Shaping a nanobody against a Bacteroidota cupin

A glutamate juts from a strand of the target, a quercetin dioxygenase-like cupin family protein from Bacteroidota, bringing a negative charge to a largely hydrophobic patch. The starting nanobody covers it with a tryptophan.

Target: MKQSKEFLLHKEIAVETVGNGVTRQIFGYNSQILLAKITFEKGSIGDVHQHPHVQTSYIESGKFEVMINNSKQILEKGDGFFVPGDTDHGVVCLEAGVIIDTFTPAREDFLK

Starting nanobody: DVQLVESGGGLVQPGGSLRLSCAASGRTSRIWIMGWFRQAPGKAREFVVAILESGITFDAVSLEGRFTISRDNAKNTVYLQINSLRPEDTAVYYCASDGRGTYSSIDSEEAYEYWGQGTLVTVSS

This is the structural model for those sequences.
Amino acid sequence: MKQSKEFLLHKEIAVETVGNGVTRQIFGYNSQILLAKITFEKGSIGDVHQHPHVQTSYIESGKFEVMINNSKQILEKGDGFFVPGDTDHGVVCLEAGVIIDTFTPAREDFLK
Amino acid sequence: DVQLVESGGGLVQPGGSLRLSCAASGRTSRIWIMGWFRQAPGKAREFVVAILESGITFDAVSLEGRFTISRDNAKNTVYLQINSLRPEDTAVYYCASDGRGTYSSIDSEEAYEYWGQGTLVTVSS
Repeated sequence: MKQSKEFLLHKEIAVETVGNGVTRQIFGYNSQILLAKITFEKGSIGDVHQHPHVQTSYIESGKFEVMINNSKQILEKGDGFFVPGDTDHGVVCLEAGVIIDTFTPAREDFLK
Repeated sequence: DVQLVESGGGLVQPGGSLRLSCAASGRTSRIWIMGWFRQAPGKAREFVVAILESGITFDAVSLEGRFTISRDNAKNTVYLQINSLRPEDTAVYYCASDGRGTYSSIDSEEAYEYWGQGTLVTVSS
């Protein structure tokens, strides 16, 4: 697997629609780690799913109800959440905003 | 599985009010989102309101806040209060709930895996 550029300018990064009202930009990565910026419109849903990758996430803006397993918490700008591998998680966007997701190892399924 | 049973539909006068109920049974621990949709004769089914387990609500902008949803998590029941009823509110009202893992947008039918049979609301003209 290849790696990204060292400097990642948001205007140069492709915006991919990944769901109704949800877009993704792939920032820095190599085989060991990947950072993605996920932009949500109000009412959009990040599907409940799981993956082997460990994930740490940061709420850059907006407000979200986040589910991890059966636990739910409302998070807003400045908050974060942690998803161990193979753990069900999902989000509902309460106020339009951005979540920064980082995965280890890299989500190769995001890379075309 | 989850089963949803609506009640409370009927004939009402313009300007009146009506309260619908939807009771959920079965694997209710999987329910995060519950909502109401409606289908007027000859029209596509449309989103009315939804409520999260937390009590946070989403409503269709076109309905001007006349529809209020509430939720009793202990009874696994949601209620839809419809105020200032108009003839165009005549429709079959459907309760819906999510099944986890198939969400799209809260106002889209794709977000909801389970559906009730519907209850008819008729507003006299």

All binding outcomes here are predicted from modelled complexes, and neither structures nor outcomes are measured. Numbering is sequential along each chain, not by an antibody scheme.

That glutamate is the target's E65, and the tryptophan is the binder's W32, in CDR1. CDR2 lies over the target's V92 and L94, while CDR3 pairs backbones with its G43 and I45. Every substitution is in the binder, and each mutant is built from and compared with the best design so far.

Q: Could T102->G with S105->K cost the binder some of its grip?

A: No, the predicted grip tightens, and both substitutions are kept. In CDR3, K105 retains serine's contact with the target's N20, reaches S44 and forms a salt bridge with E41. Position 102 only grazes the target before and after. The charge pair is a plausible cause, though the substitutions are not tested separately here.

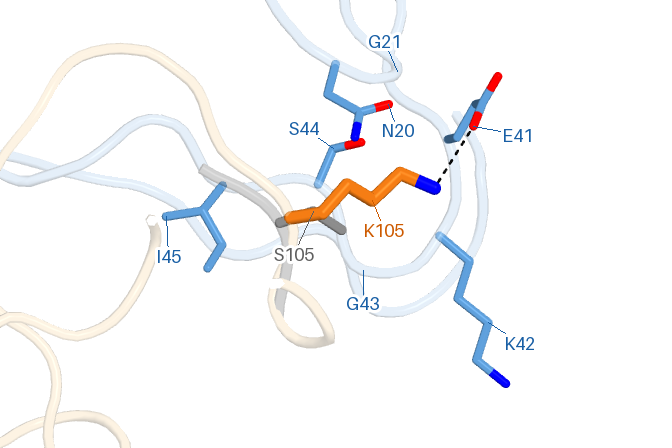
S105->K beside the target's N20, E41 and S44, with the old side chain gray, the new one orange and target residues blue. Each close-up shows one of several predicted models, with close polar atoms joined by dashes; the text counts only contacts that most of the models share.

Q: Before I order E53->W, does it hurt binding?

A: No, it is predicted to help, and it stays. This CDR2 position gives up a salt bridge but still rests against the target's K72, perhaps because a broad ring suits lysine's hydrocarbon stem. The binder's I33 also meets V92, and its G101 gains a backbone hydrogen bond with V48.

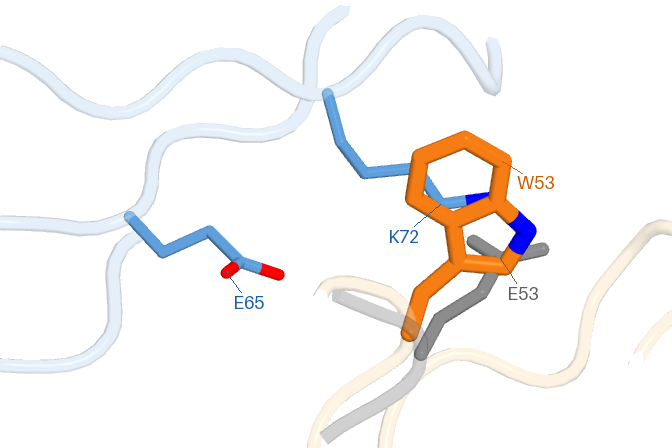
E53->W near the target's E65 and K72.

Q: After I33->P, does the binder hold on more or less avidly?

A: Far less avidly, the model suggests. Proline loses this CDR1 position's contact with the target's V92, and neighboring W32 loses its hold on V48 and E65. Proline's constrained backbone probably displaces the tryptophan.

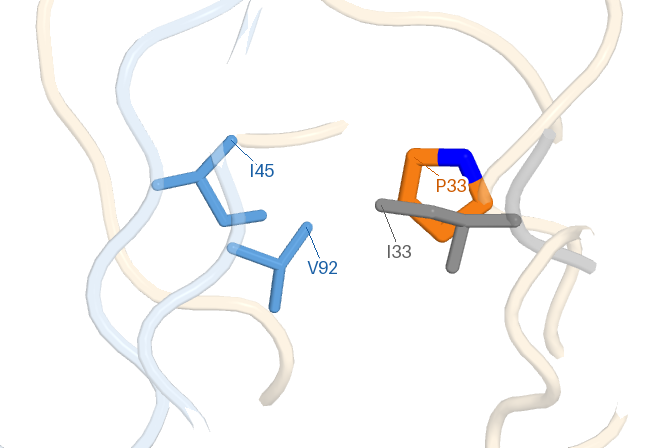
I33->P with the target's I45 and V92.

Q: I'm worried Y103->L with S104->P might wreck binding. Should I be?

A: Binding is indeed predicted to worsen. In CDR3, Y103 lies against the target's V18, V22, F40 and G46. Leucine makes some new contacts but misses F40. Proline keeps the backbone pairing with I45 but loses serine's hydrogen bond to D47. Either change could be responsible.

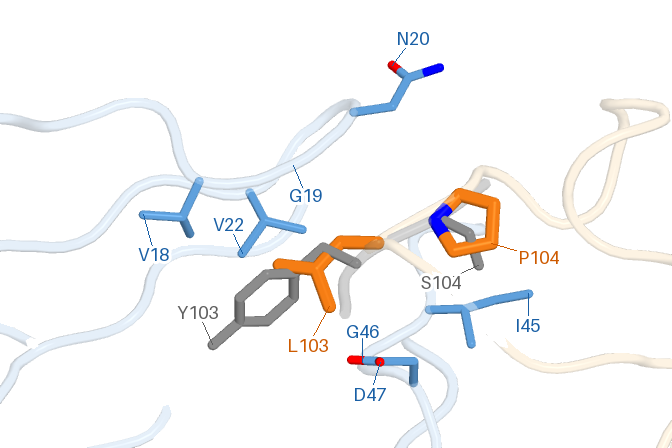
Y103->L and S104->P among the target's V18, V22, I45 and D47.

Q: Where does I106->N belong: stronger binder, weaker binder, or no change?

A: A much weaker binder, by prediction. This CDR3 residue keeps its backbone bond with the target's G43 but no longer nestles against I45. A polar amide is probably a poor partner for that hydrophobic side chain.

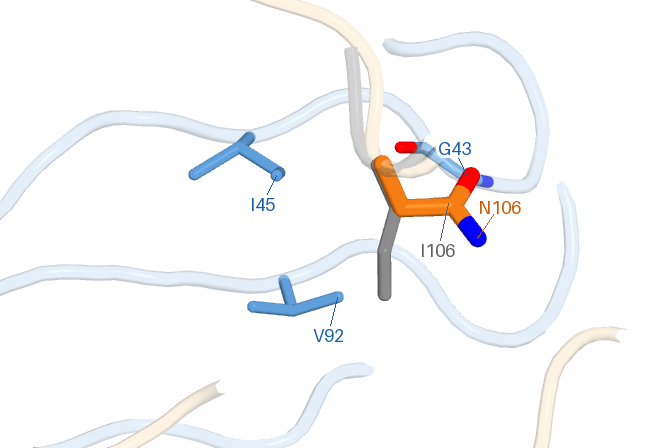
I106->N beside the target's G43 and I45.

Q: Could K105->G loosen the binder's grip?

A: Yes, the modelled grip loosens. Without a side chain, position 105 loses the salt bridge to the target's E41 and merely brushes N20, G43 and S44. This supports a real contribution from lysine, although glycine may also make the loop floppier.

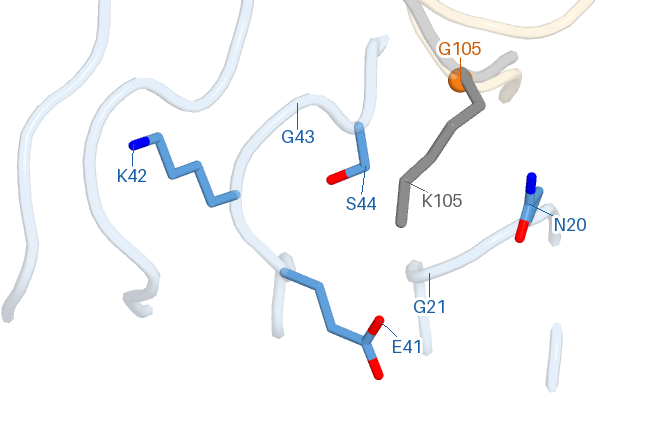
K105->G near the target's N20, E41 and S44.

Q: Before I order W53->L with F58->W, do they hurt binding?

A: No, the pair is predicted to be essentially neutral, and it is not adopted. In CDR2, leucine still leans on the target's K72, while W58 keeps phenylalanine's contacts with K42, G43 and L94 but loses V92. Both positions may tolerate other bulky hydrophobic residues, unless opposing effects cancel.

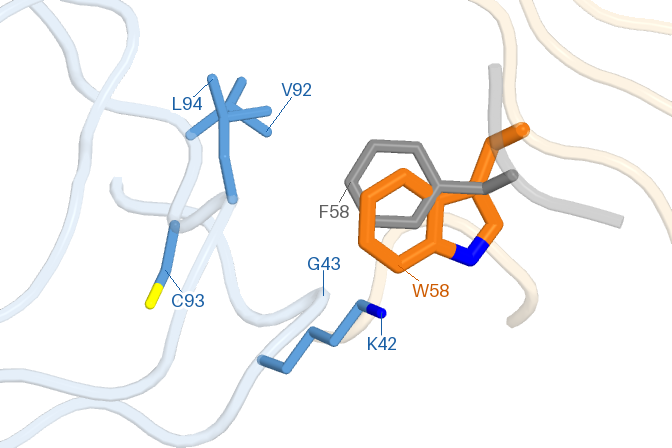
F58->W by the target's K42, G43, V92 and L94.

Q: After I106->M, is binding more or less avid?

A: Less avid, according to the model. Methionine keeps isoleucine's contacts with the target's G43 and I45, so these do not explain the drop. Elsewhere, the binder's F58 leaves V92 and its R100 loses a salt bridge with D88. A longer, more flexible side chain may seat the binder less well.

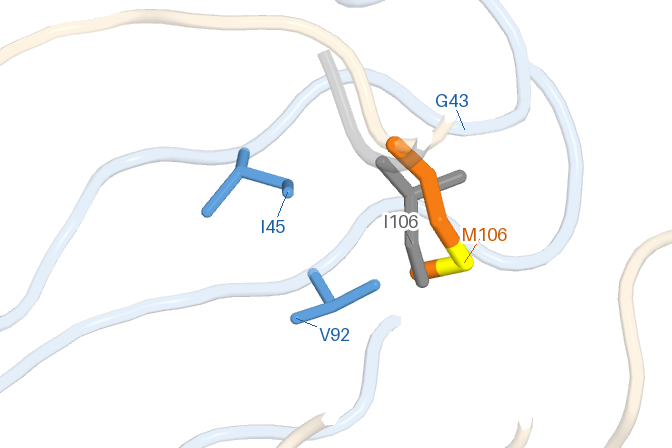
I106->M with the target's G43, I45 and V92.

Q: I'm worried about I56->V. Should I be?

A: No, predicted binding is about the same, and isoleucine stays. In CDR2, the shorter valine loses touch with the target's I74 but still meets L94, suggesting that the I74 contact is dispensable.

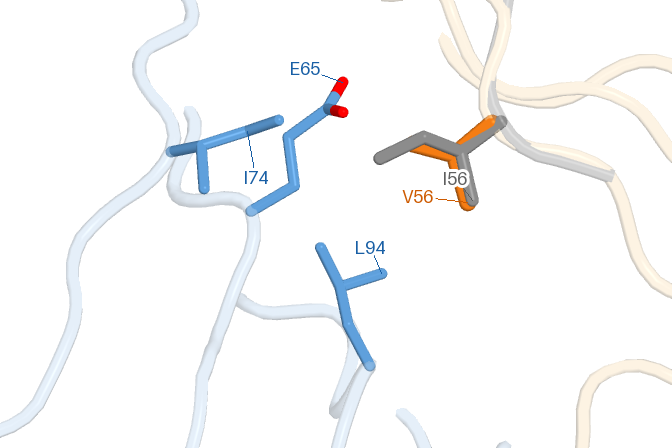
I56->V near the target's I74 and L94.

Q: Which bin takes I56->G: stronger, weaker, or no change?

A: Weaker, and by a large predicted margin. Glycine loses the target's I74 and scarcely reaches L94, while the binder's R100 and G101 lose their bonds to D88 and V48. Given valine's result, position 56 seems to need enough hydrophobic bulk to cover L94.

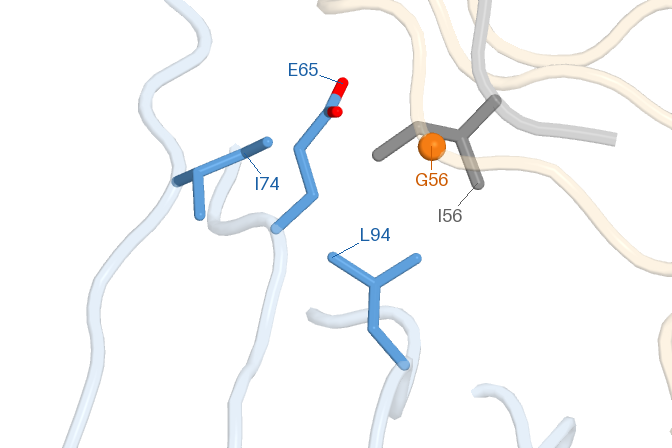
I56->G near the target's I74 and L94.

Q: Could D98->Q cost the binder some grip?

A: No, the computed grip tightens, and glutamine is carried forward. Neither residue has a lasting target contact from this CDR3 position, so the cause is uncertain. Removing a negative charge may ease repulsion from the target's D47, which gains a hydrogen bond from the backbone of the binder's G102.

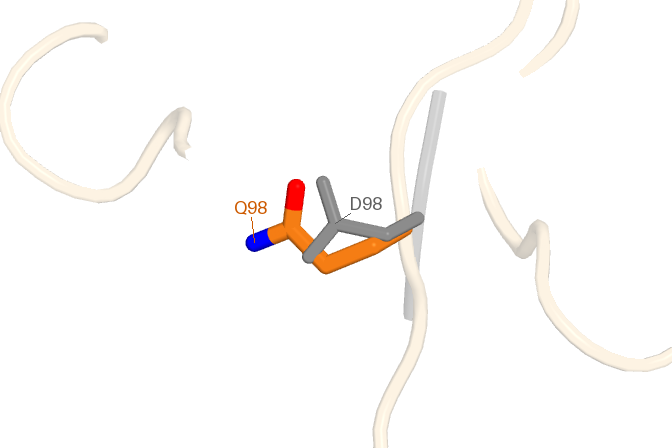
D98->Q, with no target residue close enough to be drawn.

Q: Before S54->A goes on the order sheet, does it hurt binding?

A: No, it is roughly neutral in the prediction, and serine remains. Alanine removes the CDR2 hydroxyl that bonds to the target's E65, but its backbone bonds there instead and it touches I74. These new contacts may offset the loss.

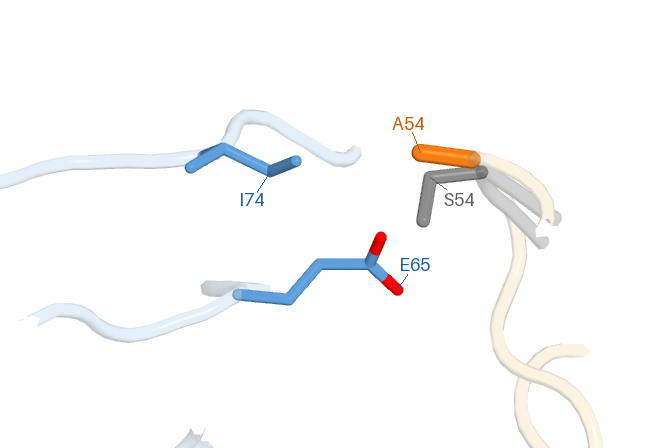
S54->A beside the target's E65 and I74.

Q: After F58->Y with G102->D, does the binder bind more or less avidly?

A: Far less avidly, by prediction, and the model cannot place the mutant reliably. Beforehand, F58 covers the target's V92 and L94, and G102 bonds through its backbone to D47. An aspartate might repel D47, or tyrosine's hydroxyl might fit poorly, but no dependable contacts tell these apart.

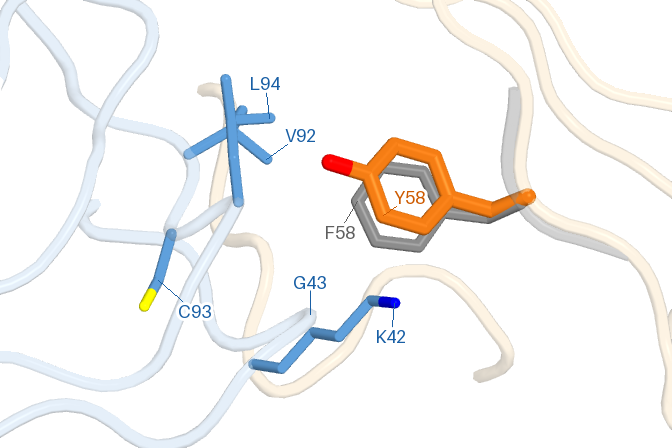
F58->Y near the target's K42, V92 and L94, with the mutant laid onto the earlier design's pose.

Q: Should I worry that G102->V with Y103->L might wreck binding?

A: Yes, binding is predicted to worsen greatly. Valine loses glycine's backbone bonds to the target's D47, and leucine abandons tyrosine's place against V18, V22, F40 and G46 for I45. A branched residue at 102 may distort the loop, though the blame cannot be divided.

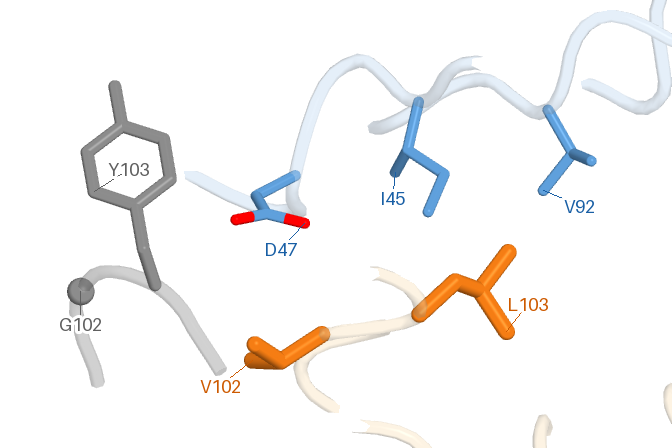
G102->V and Y103->L by the target's I45 and D47, with the old binder laid onto the new pose.

Q: How would you sort K105->Y: stronger, weaker, or no change?

A: Weaker, as modelled. Tyrosine rests on the target's N20, G21 and S44 and hydrogen-bonds to G21 and E41, but the salt bridge is gone. The binder's G102 and S104 also lose hydrogen bonds to D47. As with glycine, the missing positive charge may matter.

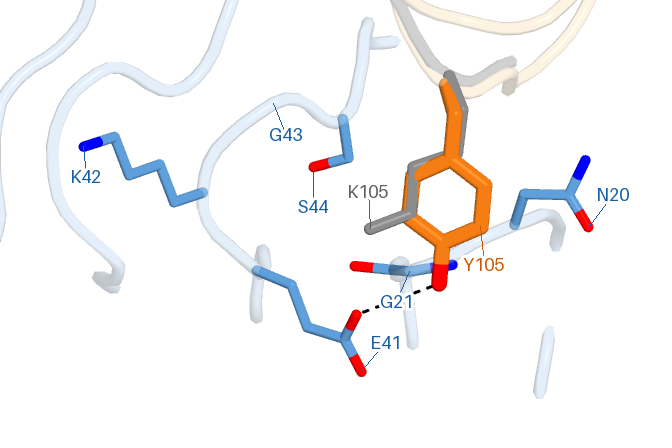
K105->Y among the target's N20, G21, E41 and S44.

Q: Could Y103->S cost the binder some of its grip?

A: Yes, the predicted grip loosens. Serine touches the target's G19 and bonds to the backbone of I45, but leaves V18, V22, F40 and G46. The binder's G101 and G102 lose their backbone pairing with V48 and D47, suggesting that the ring helps anchor the loop.

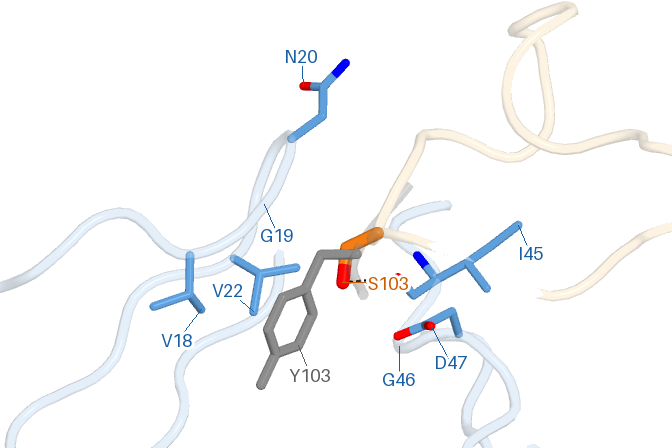
Y103->S near the target's V18, G19, V22 and I45.

The best design overall carries E53->W, D98->Q, T102->G and S105->K. It is predicted to bind far better than the starting nanobody, with a confidently modelled interface.

Final nanobody: DVQLVESGGGLVQPGGSLRLSCAASGRTSRIWIMGWFRQAPGKAREFVVAILWSGITFDAVSLEGRFTISRDNAKNTVYLQINSLRPEDTAVYYCASQGRGGYSKIDSEEAYEYWGQGTLVTVSS

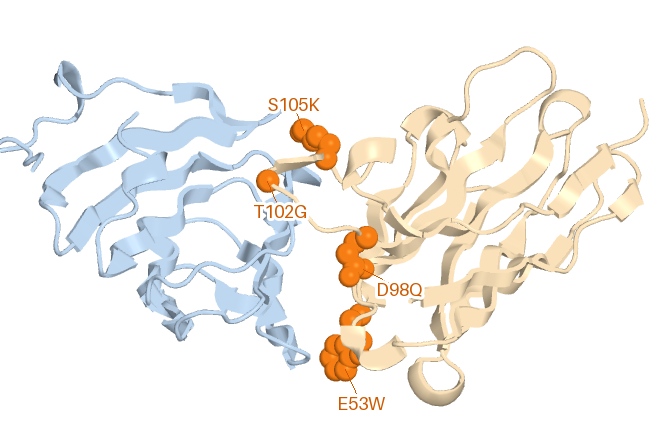
The final complex, with the target pale blue, the binder pale orange and side chains that differ from the start as orange spheres.

The predictions favor a CDR3 that pairs its backbone with the target's G43, I45, D47 and V48. Along that loop, they favor the binder's tyrosine at 103 against V22 and F40, lysine at 105 opposite E41, isoleucine at 106 against I45, and neutral glutamine over aspartate at 98. Glycine at 102 also looks preferable, though it is only changed alongside other positions.

On the neighboring strands, the favored binder keeps W32 over the target's E65, I33 against V92, a large hydrophobic residue at 53 against K72, and isoleucine or valine at 56 with an aromatic at 58 over L94. The hydroxyl at 54 appears optional. The predictions argue against proline at 33, glycine at 56, shrinking 103, removing the charge at 105, and asparagine or methionine at 106.